Reading substitutions in a minibinder against an AlpA family protein

The target is an AlpA family phage regulatory protein from Alteromonadales, possibly just one domain of it. Its site combines strand residues with loops bearing charged and hydrophobic side chains, and a 91-residue helical minibinder faces it with helices 2 and 3. All structures here are model-generated, and the effects on binding are predicted from them, not measured.

Target sequence: MRQQFTPPTPEQRKKILEAAEESERLVRNPEREKITALSRSQSWRLERAGVHPKATRLGYRFTAWLLSDLLWFVSQFQTLPTPSSHRGEHD

Starting binder: EDIIEEIDRLEEEVEELAREEPDELLRAMLEVLRLLRSRYEAQVEEFREKGGSPRMRELFRAWKENYRELLRDLREEVEELRRRRRRRRRQ

Every substitution is in the binder. Each variant is made from, and compared with, the template: the best design so far, initially the starting binder.

1. Binder Leu25 rests against target Leu58, Glu76 forms a salt bridge with target Arg61, and Arg84 hydrogen-bonds to target Tyr60. What does L25F/E76T/R84K do? Result: The variant ranks worse, and the model cannot place it reliably. Threonine cannot keep the salt bridge, which may matter, but the three effects cannot be separated.

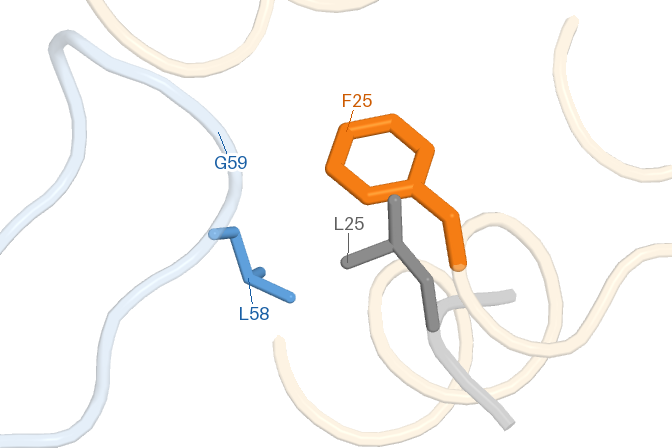
L25F near target Leu58 and Gly59, with the old side chain gray, the new one orange and target residues blue. Dashes in these pictures mark polar contacts in a single prediction; some don't hold up in repeat predictions, and the text doesn't count them.

2. Binder Asp73 and Leu74 touch target Phe62. Glu77 lies along target Leu58 to Arg61, hydrogen-bonding to the backbone of Tyr60 and Arg61. How does D73E/L74Y/E77P fare? Result: The predicted effect is strongly negative, with no dependable binding arrangement. Proline is a plausible culprit, since it cannot make those hydrogen bonds and tends to distort helices.

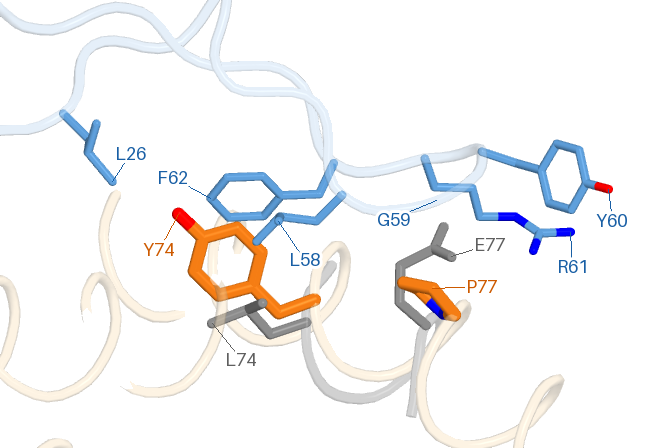
E77P and L74Y, overlaid on the template's pose, near target Leu58 to Phe62.

3. Binder Ala28 only grazes target Leu58. What follows from A28I? Result: The modelled interface deteriorates sharply, and the binder's position becomes uncertain. A rigid, branched side chain may fit poorly here, despite having a hydrophobic neighbour.

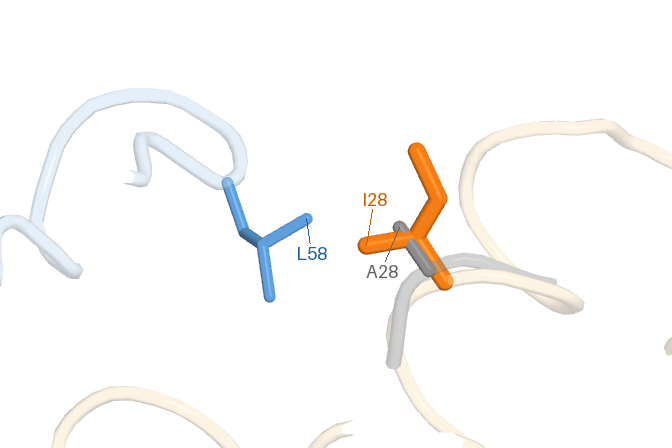
A28I beside target Leu58.

4. Binder Leu25 makes a hydrophobic contact with target Leu58. What happens with L25A? Result: This variant ranks far worse and yields no trustworthy complex. The single substitution shows that the position matters, probably because a methyl group cannot cover the surface that leucine does.

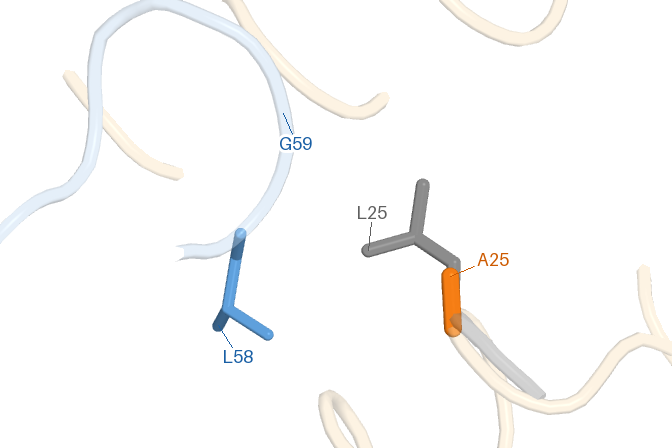
L25A, overlaid on the template's pose, near target Leu58 and Gly59.

5. Binder Ala28 sits just within reach of target Leu58. How does A28Y compare? Result: The modelled interaction gets much weaker, with no settled placement. Like isoleucine, an aromatic ring may be too bulky near the helix backbone.

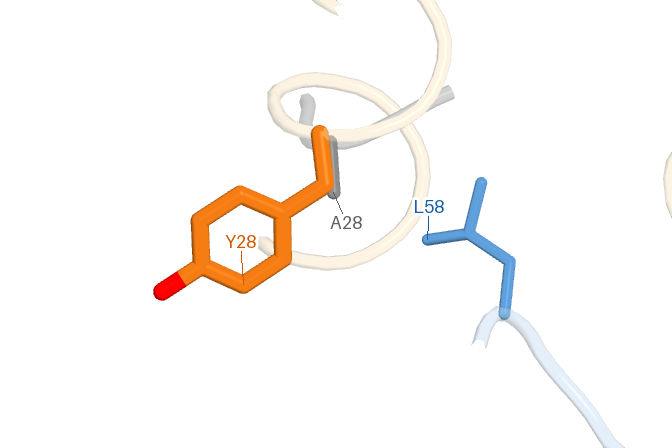
A28Y beside target Leu58.

6. Binder Leu35 contacts target Leu26, Glu69 pairs with target Arg28, and Glu77 binds the backbone of target Tyr60 and Arg61. What is the effect of L35A/E69F/E77D? Result: The predicted effect is negative, and the docking is unreliable. Aspartate keeps the charge but may fall short of the backbone; the smaller hydrophobic group and the removed salt bridge could also contribute.

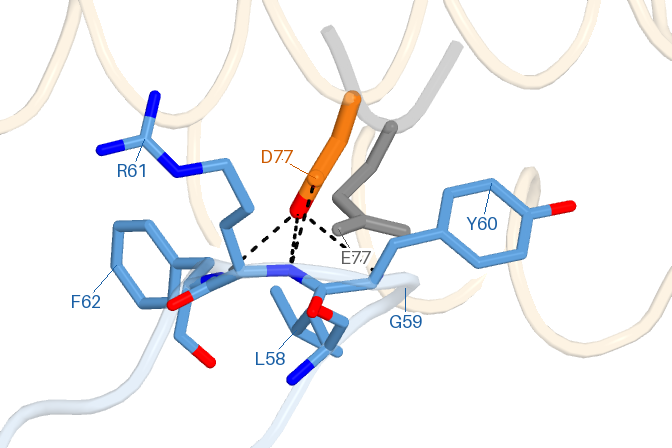
E77D near target Leu58 to Phe62.

7. Binder Leu74 leans on target Phe62. What does L74I bring? Result: The variant ranks about the same, so the template stays. Ile74 touches both Leu58 and Phe62 of the target, while binder Arg84 loses its hydrogen bond to target Tyr60. Either isomer seems to suit this hydrophobic patch.

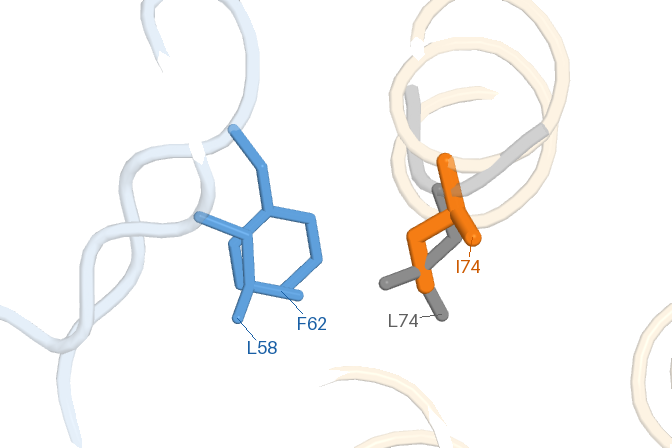
L74I with target Leu58 and Phe62.

8. Binder Leu25 meets target Leu58, Val32 meets target Leu58 and Phe62, and Arg84 hydrogen-bonds to target Tyr60. Where does L25F/V32I/R84W rank? Result: It ranks worse, without a convincing bound structure. All three side chains grow, so crowding is possible. L25F has now appeared in two poorer variants, though never alone.

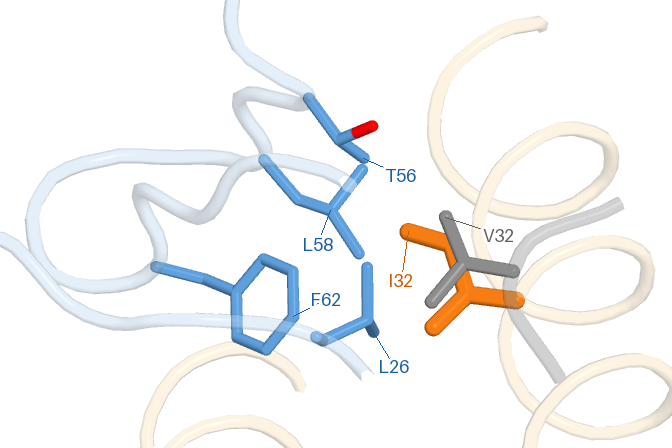
V32I among target Leu26, Thr56, Leu58 and Phe62.

9. Binder Ala28 brushes target Leu58, and Leu70 nestles against target Leu26, Arg28 and Phe62. What comes of A28Q/L70I? Result: The modelled interface improves, and this variant becomes the template. Gln28 lightly touches target Arg57 and Leu58, and Ile70 keeps leucine's partners. Binder Trp63 now contacts target Ser23 and hydrogen-bonds to the backbone of Glu24, while binder Asn66 reaches target Arg25. Binder Glu69 loses target Arg28, and Arg84 its hydrogen bond to target Tyr60. The binder may have shifted into a better fit, with flexible, unbranched glutamine accommodated at 28, but neither substitution can be credited alone.

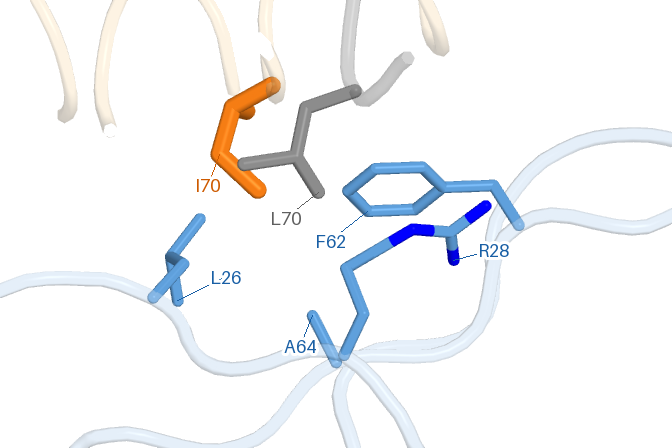
L70I among target Leu26, Arg28, Phe62 and Ala64.

10. Binder Leu25 now lies against target Gly59 and Tyr60, Arg39 skims target Glu24 and Leu66, and Glu80 touches target Tyr60. What does L25I/R39I/E80A do? Result: The predicted effect is strongly negative, and no reliable complex emerges. Altered packing on both sides of target Tyr60 may be responsible, as may removing a positive charge near target Glu24.

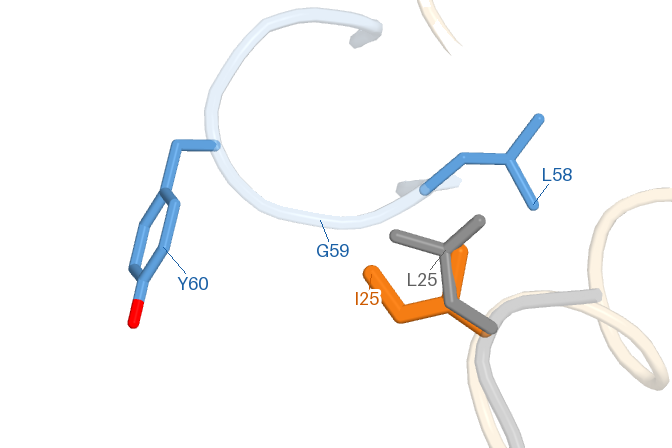
L25I near target Leu58, Gly59 and Tyr60.

11. Binder Gln28 is in faint contact with target Arg57 and Leu58, Asn66 adjoins target Arg25, and Arg84 lies against target Tyr60. How does Q28F/N66Y/R84F fare? Result: The modelled interface deteriorates badly, leaving the binder's placement in doubt. Phe28 is a suspect given the earlier tyrosine result, although any of the three rings could interfere.

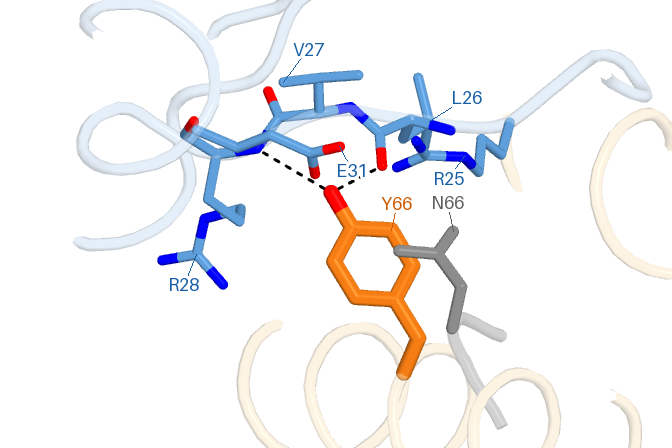
N66Y near target Arg25, Leu26, Val27 and Arg28.

12. Binder Tyr67 makes only glancing contact with target Glu24. What follows from Y67Q? Result: The modelled interaction gets much stronger, and the variant is the new template. Gln67 merely grazes target Arg25, so the contacts do not explain the gain. Removing the ring might let this target loop sit more comfortably.

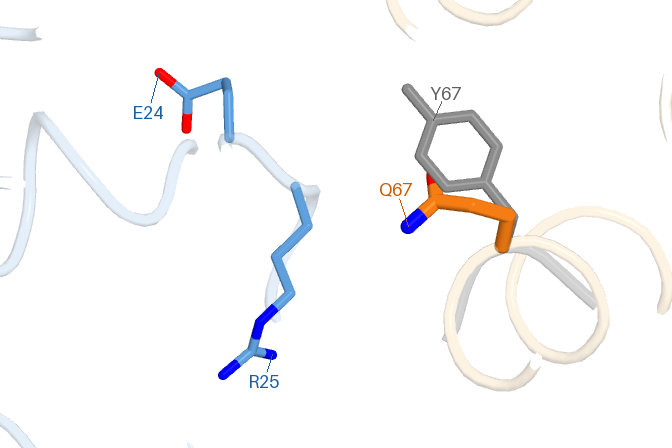
Y67Q beside target Glu24 and Arg25.

13. Binder Arg84 rests against target Tyr60. What is the effect of R84T? Result: The variant ranks far worse. Thr84 has no consistent partner, binder Glu77 and Glu80 both lose contact with target Tyr60, and Glu77's hydrogen bond to that residue's backbone goes too. Binder Met29 gains target Leu58, evidently without compensating. The long arginine probably helps hold the tyrosine's loop against helix 3.

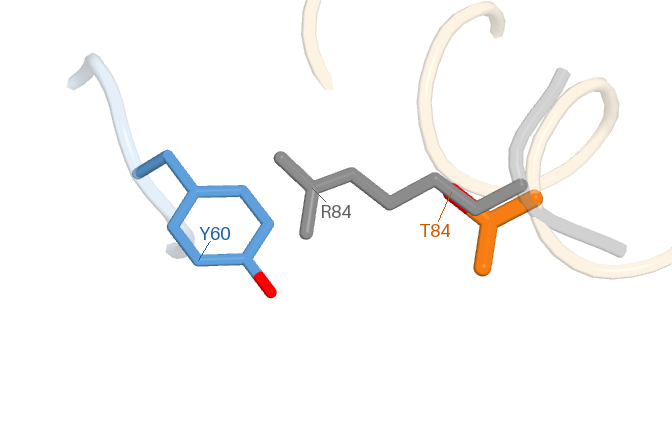
R84T beside target Tyr60.

14. Binder Glu31 has no lasting target contact, Leu59 just reaches target Glu21, and Asn66 touches target Arg25. How does E31A/L59K/N66Q compare? Result: The predicted effect is positive, and all three substitutions enter the template. Lys59 forms a salt bridge with target Glu21 and hydrogen-bonds to its backbone, while Gln66 adds a hydrogen bond to target Arg25. Ala31 makes no steady contact, and binder Met29 meets target Leu58. The new polar bonds are a likely explanation, though no substitution is isolated.

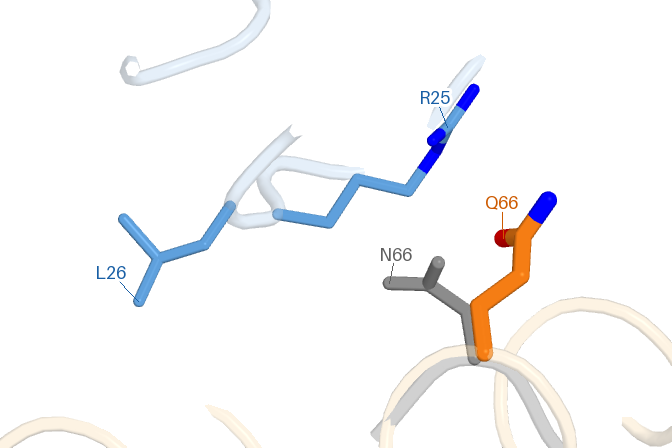
N66Q with target Arg25 and Leu26.

15. Binder Trp63 lies against target Ser23 and Arg25 and hydrogen-bonds to the backbone of Glu24; binder Leu74 contacts target Phe62. What happens with W63H/L74I? Result: The modelled interaction gets far weaker. His63 holds no steady contact, and Ile74 trades target Phe62 for Leu58. Binder Gln43 loses its hydrogen bond to target Ser23, and binder Leu25 moves from target Gly59 and Tyr60 to Leu58. Binder Leu35 gains target Leu26, and Glu77 gains target Leu58. Since L74I was neutral on an earlier template, losing the large indole is the likelier cause.

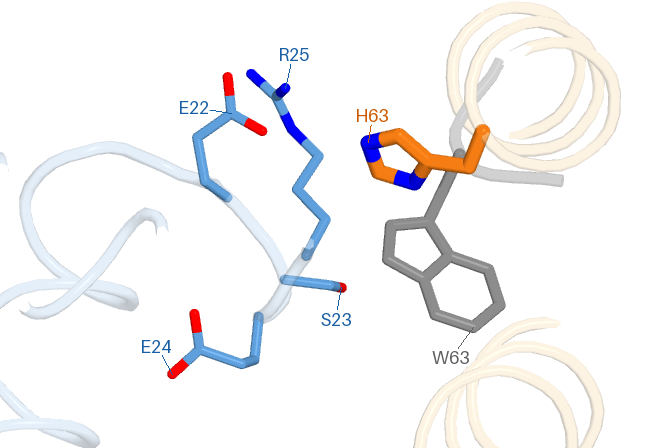
W63H beside target Glu22, Ser23, Glu24 and Arg25.

16. Binder Asp73 touches target Phe62 and forms a salt bridge with target Arg28, while Glu76 brushes target Arg61. What does D73N/E76D bring? Result: It ranks far worse, and the model finds no secure placement. Asparagine keeps the shape but drops the charge, so the salt bridge is the probable loss, though shortening residue 76 may contribute.

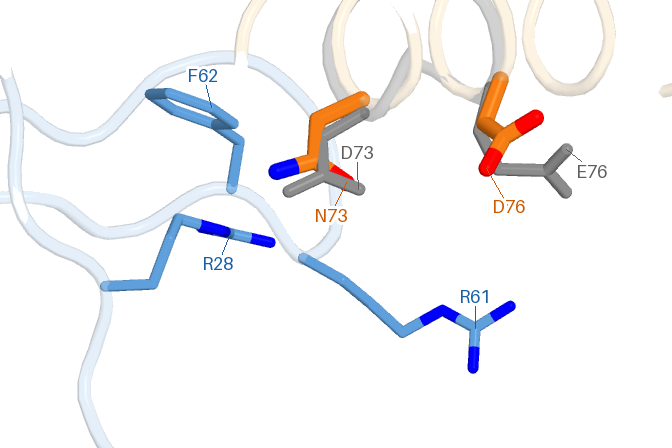
D73N and E76D, overlaid on the template's pose, near target Arg28, Arg61 and Phe62.

17. Binder Gln43 hydrogen-bonds to target Ser23, Glu77 to the backbone of target Tyr60, Arg61 and Phe62, and Leu81 lies against target Tyr60. What comes of Q43N/E77T/L81K? Result: The modelled interface deteriorates greatly, with no credible bound arrangement. Threonine probably cannot replace glutamate's reach and charge, but the other substitutions also alter contacting residues.

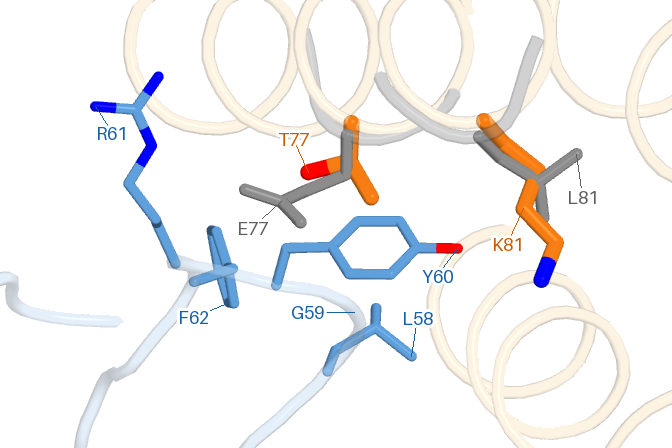
E77T and L81K, overlaid on the template's pose, near target Leu58 to Phe62.

The best design is variant 14, which carries A28Q/E31A/L59K/N66Q/Y67Q/L70I. It ranks far better than the starting binder, and its interface is predicted with confidence.

Final binder: EDIIEEIDRLEEEVEELAREEPDELLRQMLAVLRLLRSRYEAQVEEFREKGGSPRMREKFRAWKEQQREILRDLREEVEELRRRRRRRRRQ

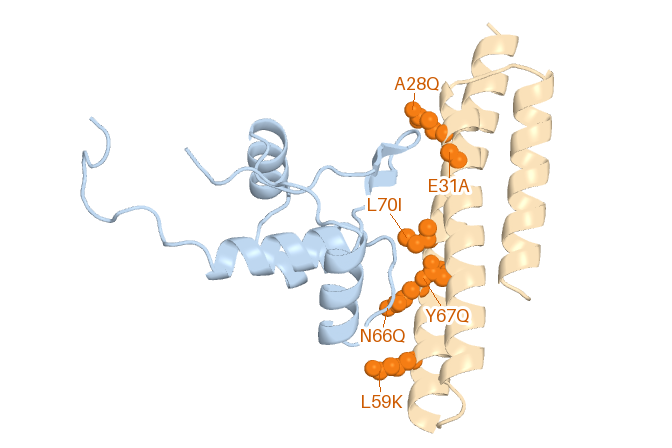
The whole final complex, with the target pale blue, the binder pale orange and side chains that differ from the start as orange spheres.

The predictions favor an aliphatic core over the target's Leu26, Leu58 and Phe62, supplied by binder Met29, Val32, Ile70 and Leu74. At the target's Tyr60 loop they favor binder Leu25 and the long Arg84, each supported by a single substitution, alongside Glu80 and Leu81. Binder Glu77 binds that loop's backbone and Asp73 pairs with target Arg28; both acids look worth keeping, though they were changed only in combinations.

Along target Glu21 to Arg25, the predictions favor positive charge from binder Arg55 and Lys59, a large hydrogen-bonding ring at 63, and glutamines at 43, 66 and 67. They argue against a ring or branched side chain at binder position 28, tyrosine at 67, and shrinking Leu25, Trp63, Glu77 or Arg84.